Designing a nanobody against ComFB

The target is the competence protein ComFB from Alicyclobacillus, possibly just one domain of it. The site is a mostly helical surface with both hydrophobic and polar side chains.

Target sequence: MPVHNVLETLVRTVLDEAFVKPSRLPCACPRCLDDIMALALSRLPPRYVATDAGTLYVKAAYMHPQLQLDVYQELLRAAEVVAAHPHHGPEAGAGTPDGQAAGDAAQSPDGSP

Starting nanobody: QVQLQQSGGGLVQAGGSLRLSCAASGRIDDRYAMGWFRQAPGKEREFVGGIKWSDGSTTYADSVRGRFTISRDDAKATVYLQMNSLKPEDTAVYYCATWRTSRDSWIPIGPIIWGQGTQVTVSS

Here is the predicted structure of the unmutated complex.
């Protein structure tokens, strides 16, 4: 089997579960999601496990909380950047901007470097 | 909105023990996990261990397994980290955290709420 960067699969899973499904993004259009993915992946070092890519994805999701949380943090940062500097015009945003969540103070304790 | 208040920490000799506490201000329900992270100078924050509030199941990083124990007091919404056989490598700022997770993973599905952090220093 070819070597896979398991991060891409995990990043998409965390993006979906932590941000898209709970509606935590001001815009979840495909363009904004692609921008978030690209930025997060550019900031994460590659991670490998000695199994098939599908098996790596499942094992990483359940057995490696540090990796899951690293991915979460980079996605959070990427989402903030994309929300502040959108690549599409204002007419494309069907969702609300991240700033509409007046309770952003709840993410302040995220205090992670 | 939950707030976390940490206590414990300090300076201890190698081989010694410390107990950290983290109390939530209420509104923790069974869909939440609570846990401990640490960050040594110049290193990334790392997961130490966690507990699922639903059933009390625990998980630990390999570097602390067998030496650290997480327990909870449901009535006080408090989680404890008992650290035994401490080594200089355990020196770090320790953070407690809580987050909502999906049923089958430890992945946060909402914001992580962090405690303020406490310094643990293990001298040789």
């Amino acid at each position: 089997m070819p070597v896979h960067n398991v991060l891409e699969t995990l990043v998409r899973t965390v993006l979906d579960e932590a941000f898209v499904k709970p509606s935590r993004l001001p815009c979840a259009c495909p363009r904004c999601l692609d921008d978030i993915m690209a930025l997060a992946l550019s900031r994460l070092p590659p991670r490998y496990v000695a199994t098939d890519a599908g098996t790596l994805y499942v094992k990483a999701a359940y057995m490696h909380p540090q990796l899951q949380l690293d991915v979460y943090q980079e996605l959070l940062r990427a989402a903030e950047v994309v929300a502040a500097h959108p690549h599409h015009g204002p007419e494309a945003g069907a969702g609300t901007p991240d700033g509409q969540a007046a309770g952003d103070a709840a993410q302040s304790p995220d205090g992670s470097p | 909105q939950v707030q976390l208040q940490q206590s414990g920490g300090g300076l201890v000799q190698a081989g010694g023990s410390l107990r950290l506490s983290c109390a939530a201000s209420g509104r923790i329900d069974d869909r939440y996990a609570m846990g401990w992270f640490r960050q040594a100078p110049g290193k990334e924050r790392e997961f130490v261990g966690g507990i699922k509030w639903s059933d009390g199941s625990t998980t630990y990083a390999d570097s602390v397994r067998g030496r650290f124990t997480i327990s909870r007091d449901d009535a006080k919404a408090t989680v404890y980290l008992q650290m035994n056989s401490l080594k200089p490598e355990d020196t770090a700022v320790y953070y407690c955290a809580t987050w909502r997770t999906s049923r089958d993973s430890w992945i946060p599905i909402g914001p992580i709420i962090w405690g303020q952090g406490t310094q643990v220093t293990v001298s040789s």

Every structure and outcome here comes from prediction, and none from experiment. Numbering runs sequentially along each chain, without an antibody scheme.

The nanobody starts with framework residues F37 and F47 against target L69, P65 and Q66, while its CDR3 loop supplies most other contacts. Each step mutates the best design so far and is compared with it. Mutated positions always belong to the binder, and lie in CDR3 unless noted.

Problem. Step 1 changes I to M at position 107, I to H at 109 and G to N at 110. I107 touches target V14 and Q68, I109 touches target E17, and G110's backbone hydrogen-bonds to target R24 and Y72. True or false: predicted binding weakens.

Solution. True, it weakens greatly, and the starting design stays. No reliable pose emerges, so no single mutation can be blamed.

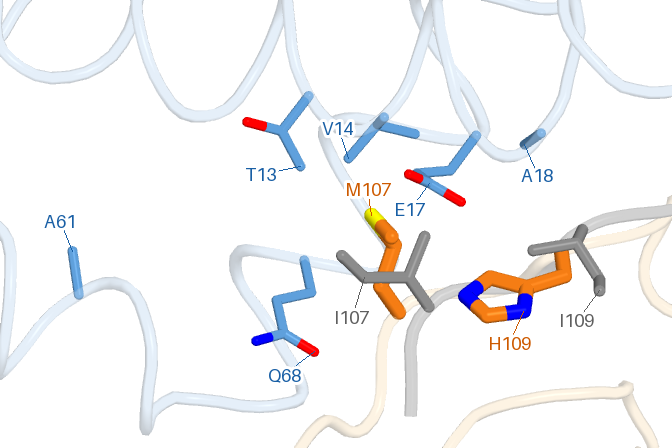
I to M at 107 and I to H at 109 near target V14, E17 and Q68, with old side chains gray, new ones orange and target residues blue. Throughout, dashed lines are the polar contacts of just the one model drawn; a bond that most other predictions lack is treated as absent in the text.

Problem. Step 2 changes I to V at 107, G to V at 110 and I to N at 112. Besides the contacts just described, I112 rests on target Y72. What is your verdict?

Solution. Unfavourable: predicted binding falls, and the mutations are dropped. The pose is uncertain, though polar asparagine may suit the aromatic ring poorly.

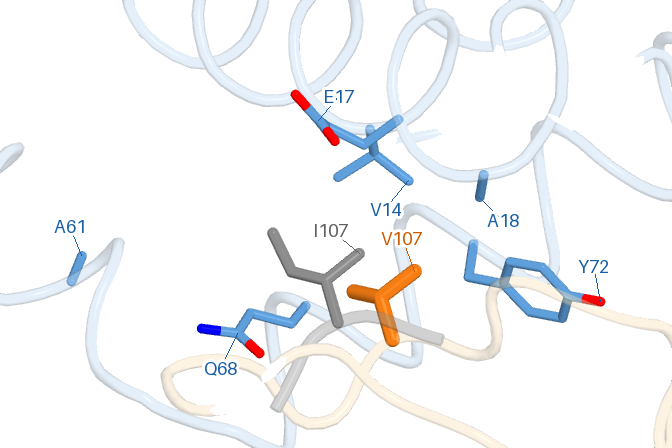
I to V at 107 near target V14 and Q68.

Problem. Step 3 introduces S to N at 102, D to W at 104 and I to L at 112. S102 grazes target E17, D104 grazes target Y62, and I112 meets target Y72. What happens to binding?

Solution. Predicted binding stays put, so nothing is kept. N102 still grazes E17, W104 finds no lasting partner, and binder P111 gains target R24. L112 retains Y72, suggesting that a similarly sized hydrophobic residue can serve there.

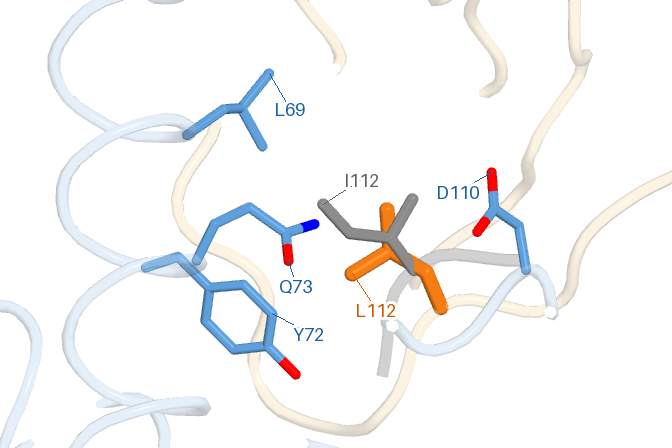
I to L at 112 near target L69 and Y72.

Problem. Step 4 changes P to I at 108, where proline lies against target L69 and Y72. True or false: the modelled binder becomes weaker.

Solution. False, it is predicted to be much stronger and becomes the best design so far. The pose shifts, placing I108 against target Q68 and Y72. Binder I107 loses its backbone hydrogen bond to Q68 but reaches target L10, P111 meets target R24, and I112's backbone bonds to Y72. Replacing the rigid proline probably lets the loop settle more snugly.

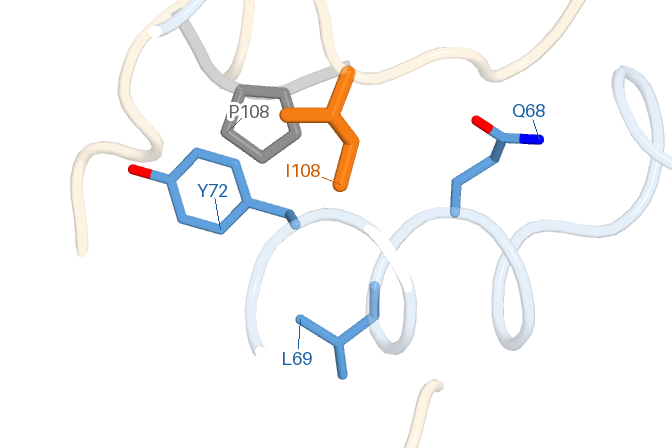
P to I at 108 near target Q68, L69 and Y72.

Problem. Step 5 changes I to A at 109, which leans on target E17. How would you judge it?

Solution. Very unfavourable: predicted binding drops sharply, and the mutation is rejected. A109 still touches E17, but binder I107 loses target L10. In this version of the loop, the larger side chain may help position its neighbours.

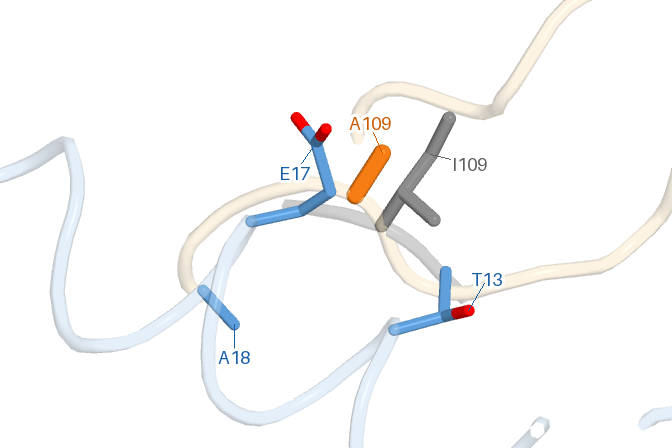
I to A at 109 near target T13, E17 and A18.

Problem. Step 6 combines S to H at 102, I to A at 109 and P to E at 111. S102 has no lasting contact, I109 touches target E17, and P111 touches target R24. Where does binding go?

Solution. Predicted binding hardly moves, and the best design so far stands. H102 reaches target T13 and E17, while A109 and E111 keep the old partners. The accompanying mutations apparently offset alanine's cost, perhaps through histidine's added contacts.

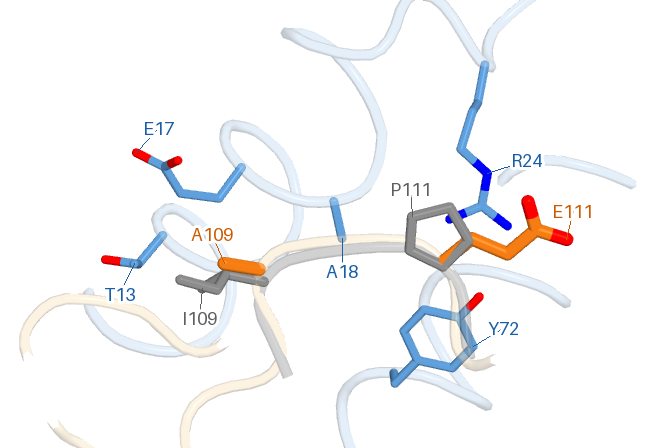
P to E at 111 and I to A at 109 near target E17 and R24.

Problem. Step 7 changes T to Y at 59 in CDR2, I to A at 109 and I to V at 112. T59 brushes target P65, I109 meets target E17, and I112 both contacts and hydrogen-bonds to target Y72. True or false: expected binding declines.

Solution. True, it declines steeply, and all three are discarded. Y59 rests on P65, the other contacts persist, and binder R100 gains a salt bridge to E17. These contacts do not explain the loss.

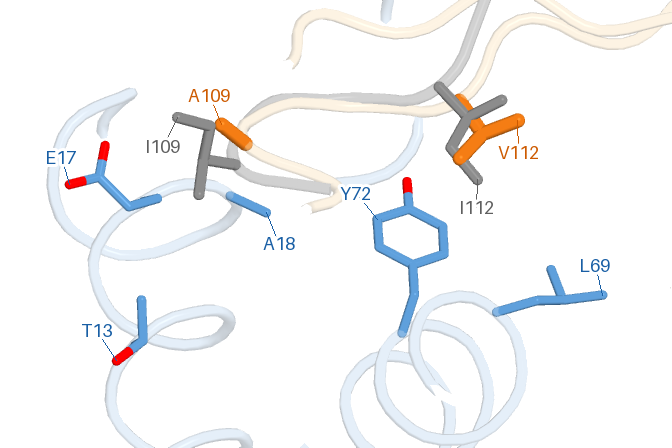
I to V at 112 and I to A at 109 near target E17 and Y72.

Problem. Step 8 changes only P to E at 111, beside target R24. What verdict does it earn?

Solution. Unfavourable: predicted binding decreases, so proline stays. E111 touches R24 without forming a salt bridge. Binder G110 gains a backbone hydrogen bond with target E17, but I107 loses target L10, suggesting that proline helps shape the loop.

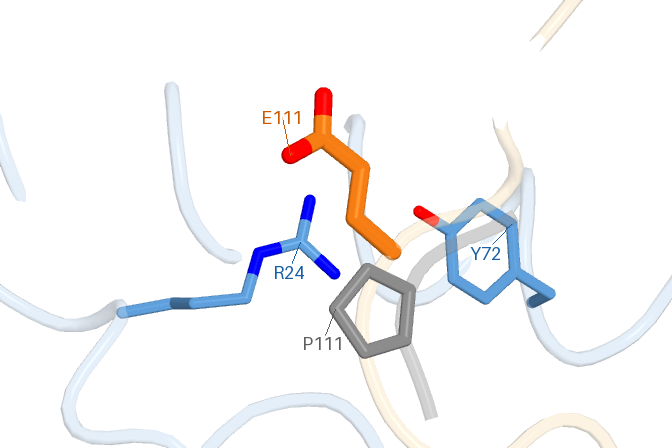
P to E at 111 near target R24 and Y72.

Problem. Step 9 introduces only I to V at 112, against target Y72. What happens to binding?

Solution. It is predicted to decrease, and isoleucine stays. V112 keeps both the contact and the backbone hydrogen bond, but with one carbon fewer it may cover the ring less well.

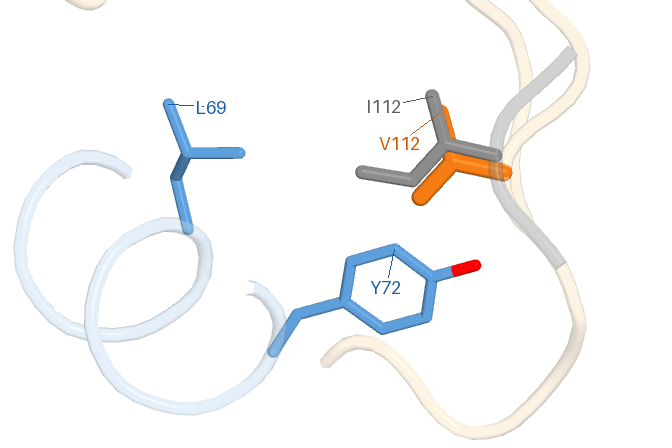
I to V at 112 near target L69 and Y72.

Problem. Step 10 changes S to N at 105, I to V at 108 and I to A at 112. S105 sits against target Y62, I108 against target Q68 and Y72, and I112 against Y72. True or false: computed binding weakens.

Solution. True, by a wide margin, and the set is dropped. No dependable pose is found. Shrinking both side chains at Y72 could contribute, as could enlarging the serine.

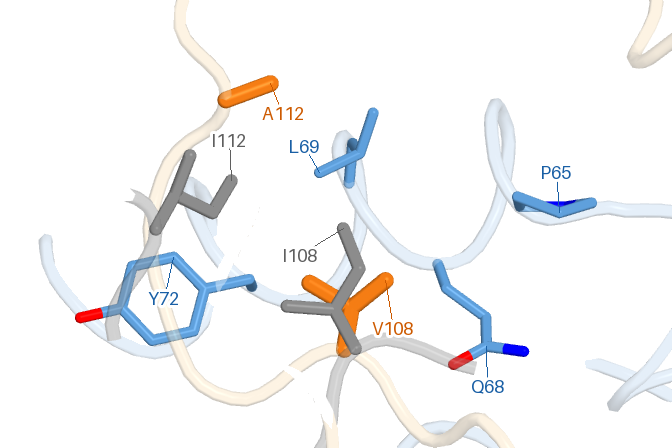
I to V at 108 and I to A at 112 near target Q68 and Y72.

Problem. Step 11 changes only S to H at 102, which has no stable target partner. What is your verdict?

Solution. Neutral: predicted binding is flat, and serine stays. H102 makes no lasting contact either, so its contacts in step 6 seem to depend on the other mutations.

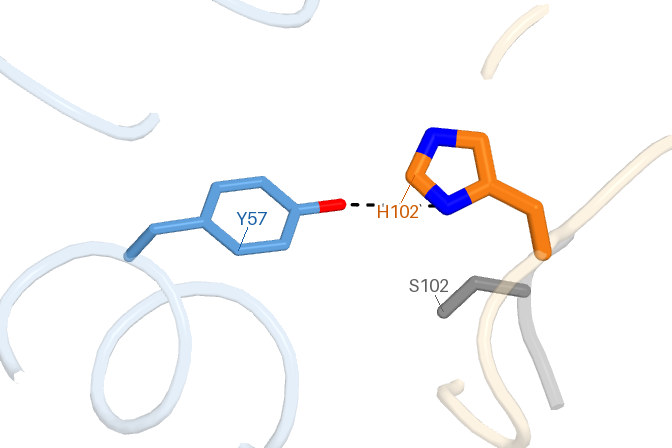
S to H at 102, shown with target Y57.

Problem. Step 12 introduces S to R at 105, next to target Y62. How does binding respond?

Solution. Predicted binding falls heavily, and arginine is rejected. The pose is unresolved, but a long, charged side chain may not fit where serine does.

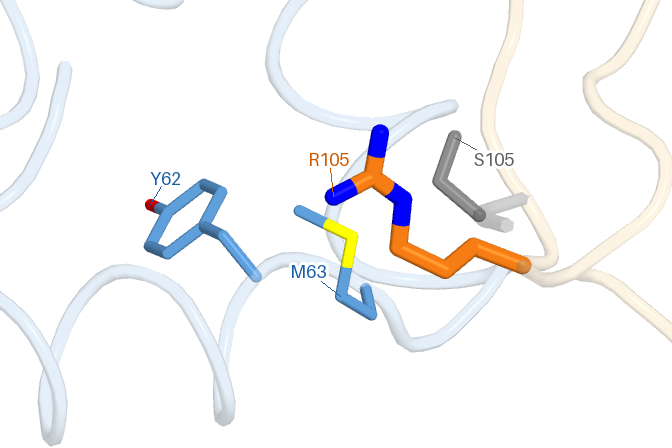
S to R at 105 near target Y62 and M63.

Problem. Step 13 changes W to L at 106, I to F at 109 and P to I at 111. The original residues touch target P65, E17 and R24, respectively. True or false: the predicted interaction weakens.

Solution. True, it weakens greatly, and none is kept. Without a trustworthy pose the cause is unclear, though losing tryptophan's broad face against P65 is one candidate.

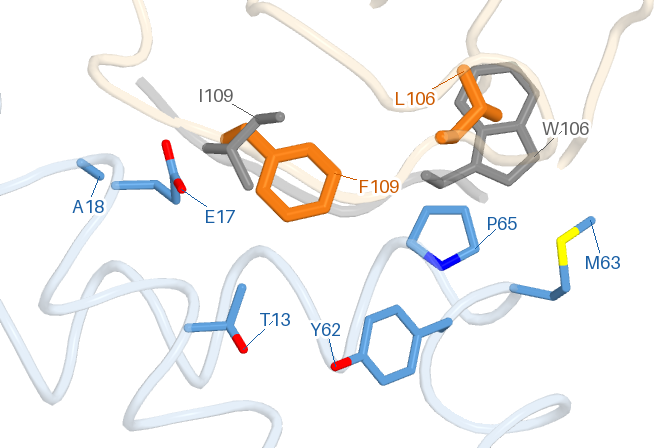
W to L at 106 and I to F at 109, laid onto the earlier design's pose near target P65 and E17.

Problem. Step 14 changes S to P at 105, again beside target Y62. How would you judge it?

Solution. Very unfavourable: predicted binding drops sharply, so serine stays. No convincing pose appears. Proline is compact, so serine's hydroxyl or backbone freedom may matter as well as its size.

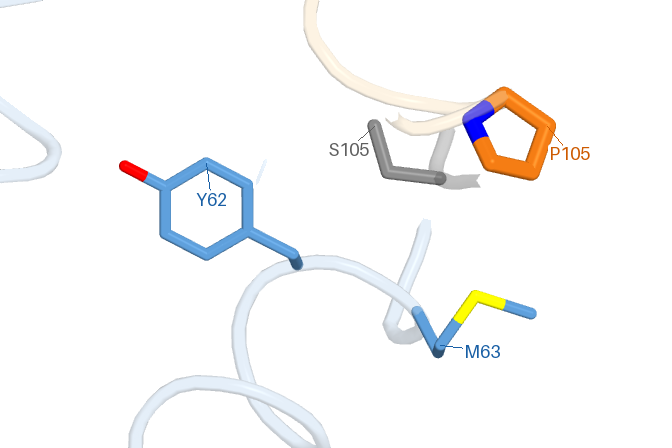
S to P at 105, laid onto the earlier design's pose near target Y62 and M63.

Problem. Step 15 introduces S to T at 105, I to T at 108 and I to D at 109. S105 touches target Y62, I108 touches target Q68 and Y72, and I109 touches target E17. What happens to binding?

Solution. It is predicted to fall steeply, and the mutations are dropped. The pose is uncertain. Aspartate might repel E17, and threonine offers Y72 less hydrophobic surface, but neither effect is isolated.

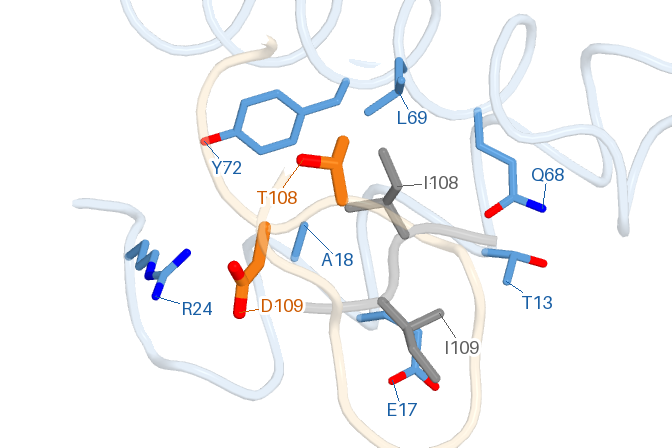
I to T at 108 and I to D at 109 near target Y72 and E17.

Problem. Step 16 changes I to L at 107, which now spans target L10, T13, V14 and Q68. True or false: modelled binding weakens.

Solution. True, it weakens a great deal, and isoleucine stays. L107 retains only Q68. The two residues are isomers, so branching probably determines the fit in this version of the loop.

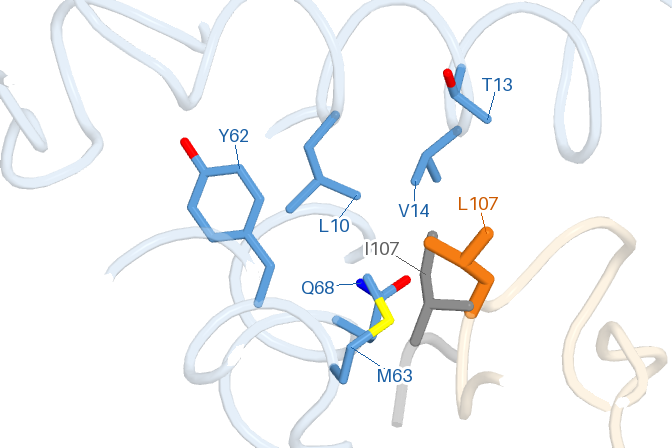
I to L at 107 near target L10, T13, V14 and Q68.

Problem. Step 17 changes G to F at 110, where glycine now only skims target E17, A18 and Y72. What verdict would you give?

Solution. Very unfavourable: predicted binding plunges, and glycine stays. F110 contacts target V14, A18 and Y72, and binder I108 gains target P65. However, I107, I108 and I109 lose target L10, Y72 and E17, respectively. The ring seems to displace its neighbours.

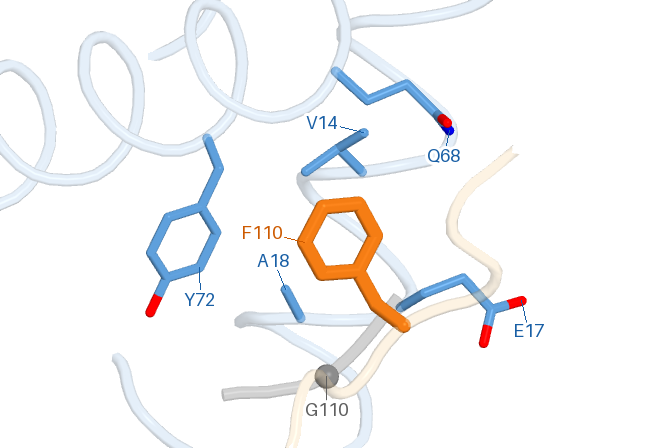
G to F at 110 near target V14, A18 and Y72.

Problem. Step 18 introduces I to V at 107, against target L10, T13, V14 and Q68. Where does binding go?

Solution. Predicted binding goes down, and valine is rejected. V107 keeps only Q68, and binder I112 loses its backbone hydrogen bond to target Y72. Valine may be too short to reach the other partners.

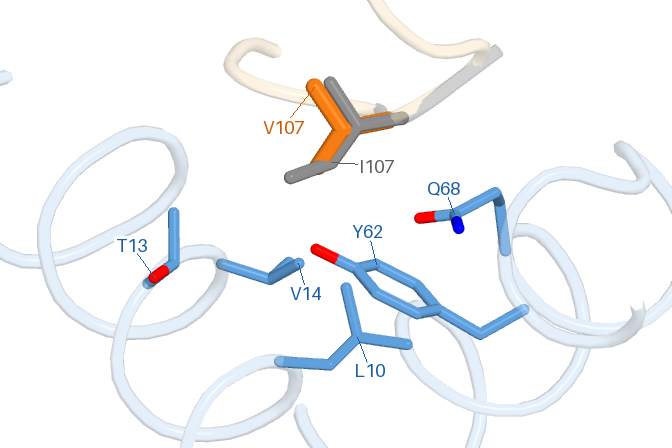
I to V at 107 near target L10, V14 and Q68.

Problem. Step 19 combines I to L at 107, I to A at 109 and G to S at 110. I107 spans target L10, T13, V14 and Q68, I109 touches target E17, and G110 skims target E17, A18 and Y72. True or false: predicted binding weakens.

Solution. False, it strengthens, and all three are kept. L107 touches T13, A109 keeps E17, and S110 skims the same residues as glycine. Binder R100 forms a salt bridge with E17, and P111 gains A18. The leucine and alanine each hurt alone, so the three probably reshape the loop together. Serine is never tested alone, and the salt bridge also appears in step 7, so neither can take sole credit.

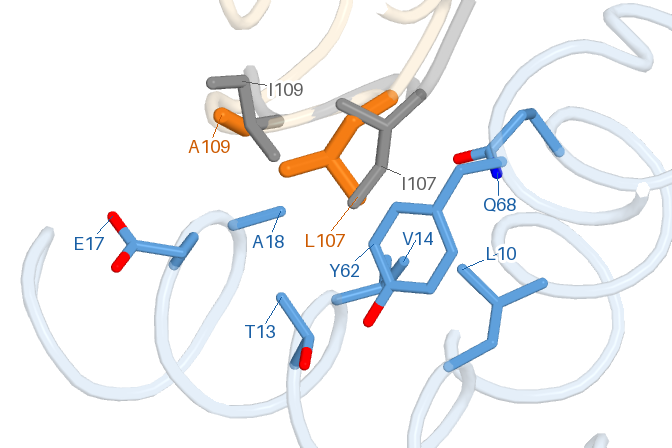
I to L at 107 and I to A at 109 near target T13, V14 and E17.

The step 19 design is the best overall, with a confidently modelled interface and much stronger predicted binding than the start. It carries P to I at 108, I to L at 107, I to A at 109 and G to S at 110.

Final nanobody: QVQLQQSGGGLVQAGGSLRLSCAASGRIDDRYAMGWFRQAPGKEREFVGGIKWSDGSTTYADSVRGRFTISRDDAKATVYLQMNSLKPEDTAVYYCATWRTSRDSWLIASPIIWGQGTQVTVSS

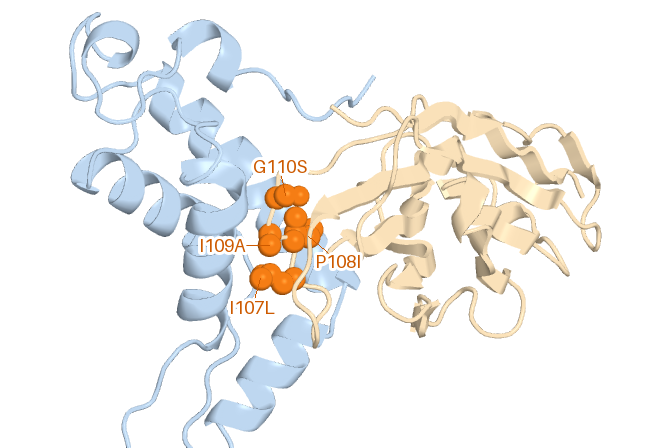
The whole final complex, with the target pale blue, the binder pale orange and side chains that differ from the start as orange spheres.

The predictions favour substantial hydrophobic side chains around target Y72: isoleucine at binder position 108, which also meets target Q68, and isoleucine or perhaps leucine at 112. They favour keeping binder S105 against target Y62 and P111 beside target R24. In the final model, binder F37 and W114 cover target L69, while F47, T59 and W106 surround target P65. Salt bridges join binder R100 to target E17 and binder E44 to target R77, though these residues are never varied.

Binder positions 107, 109 and 110 are best chosen together: the predictions prefer leucine, alanine and serine as a set, but isoleucine at 107 or 109 when either changes alone. They argue against proline at 108, arginine or proline at 105, bulk at 110, glutamate alone at 111 and a smaller side chain at 112.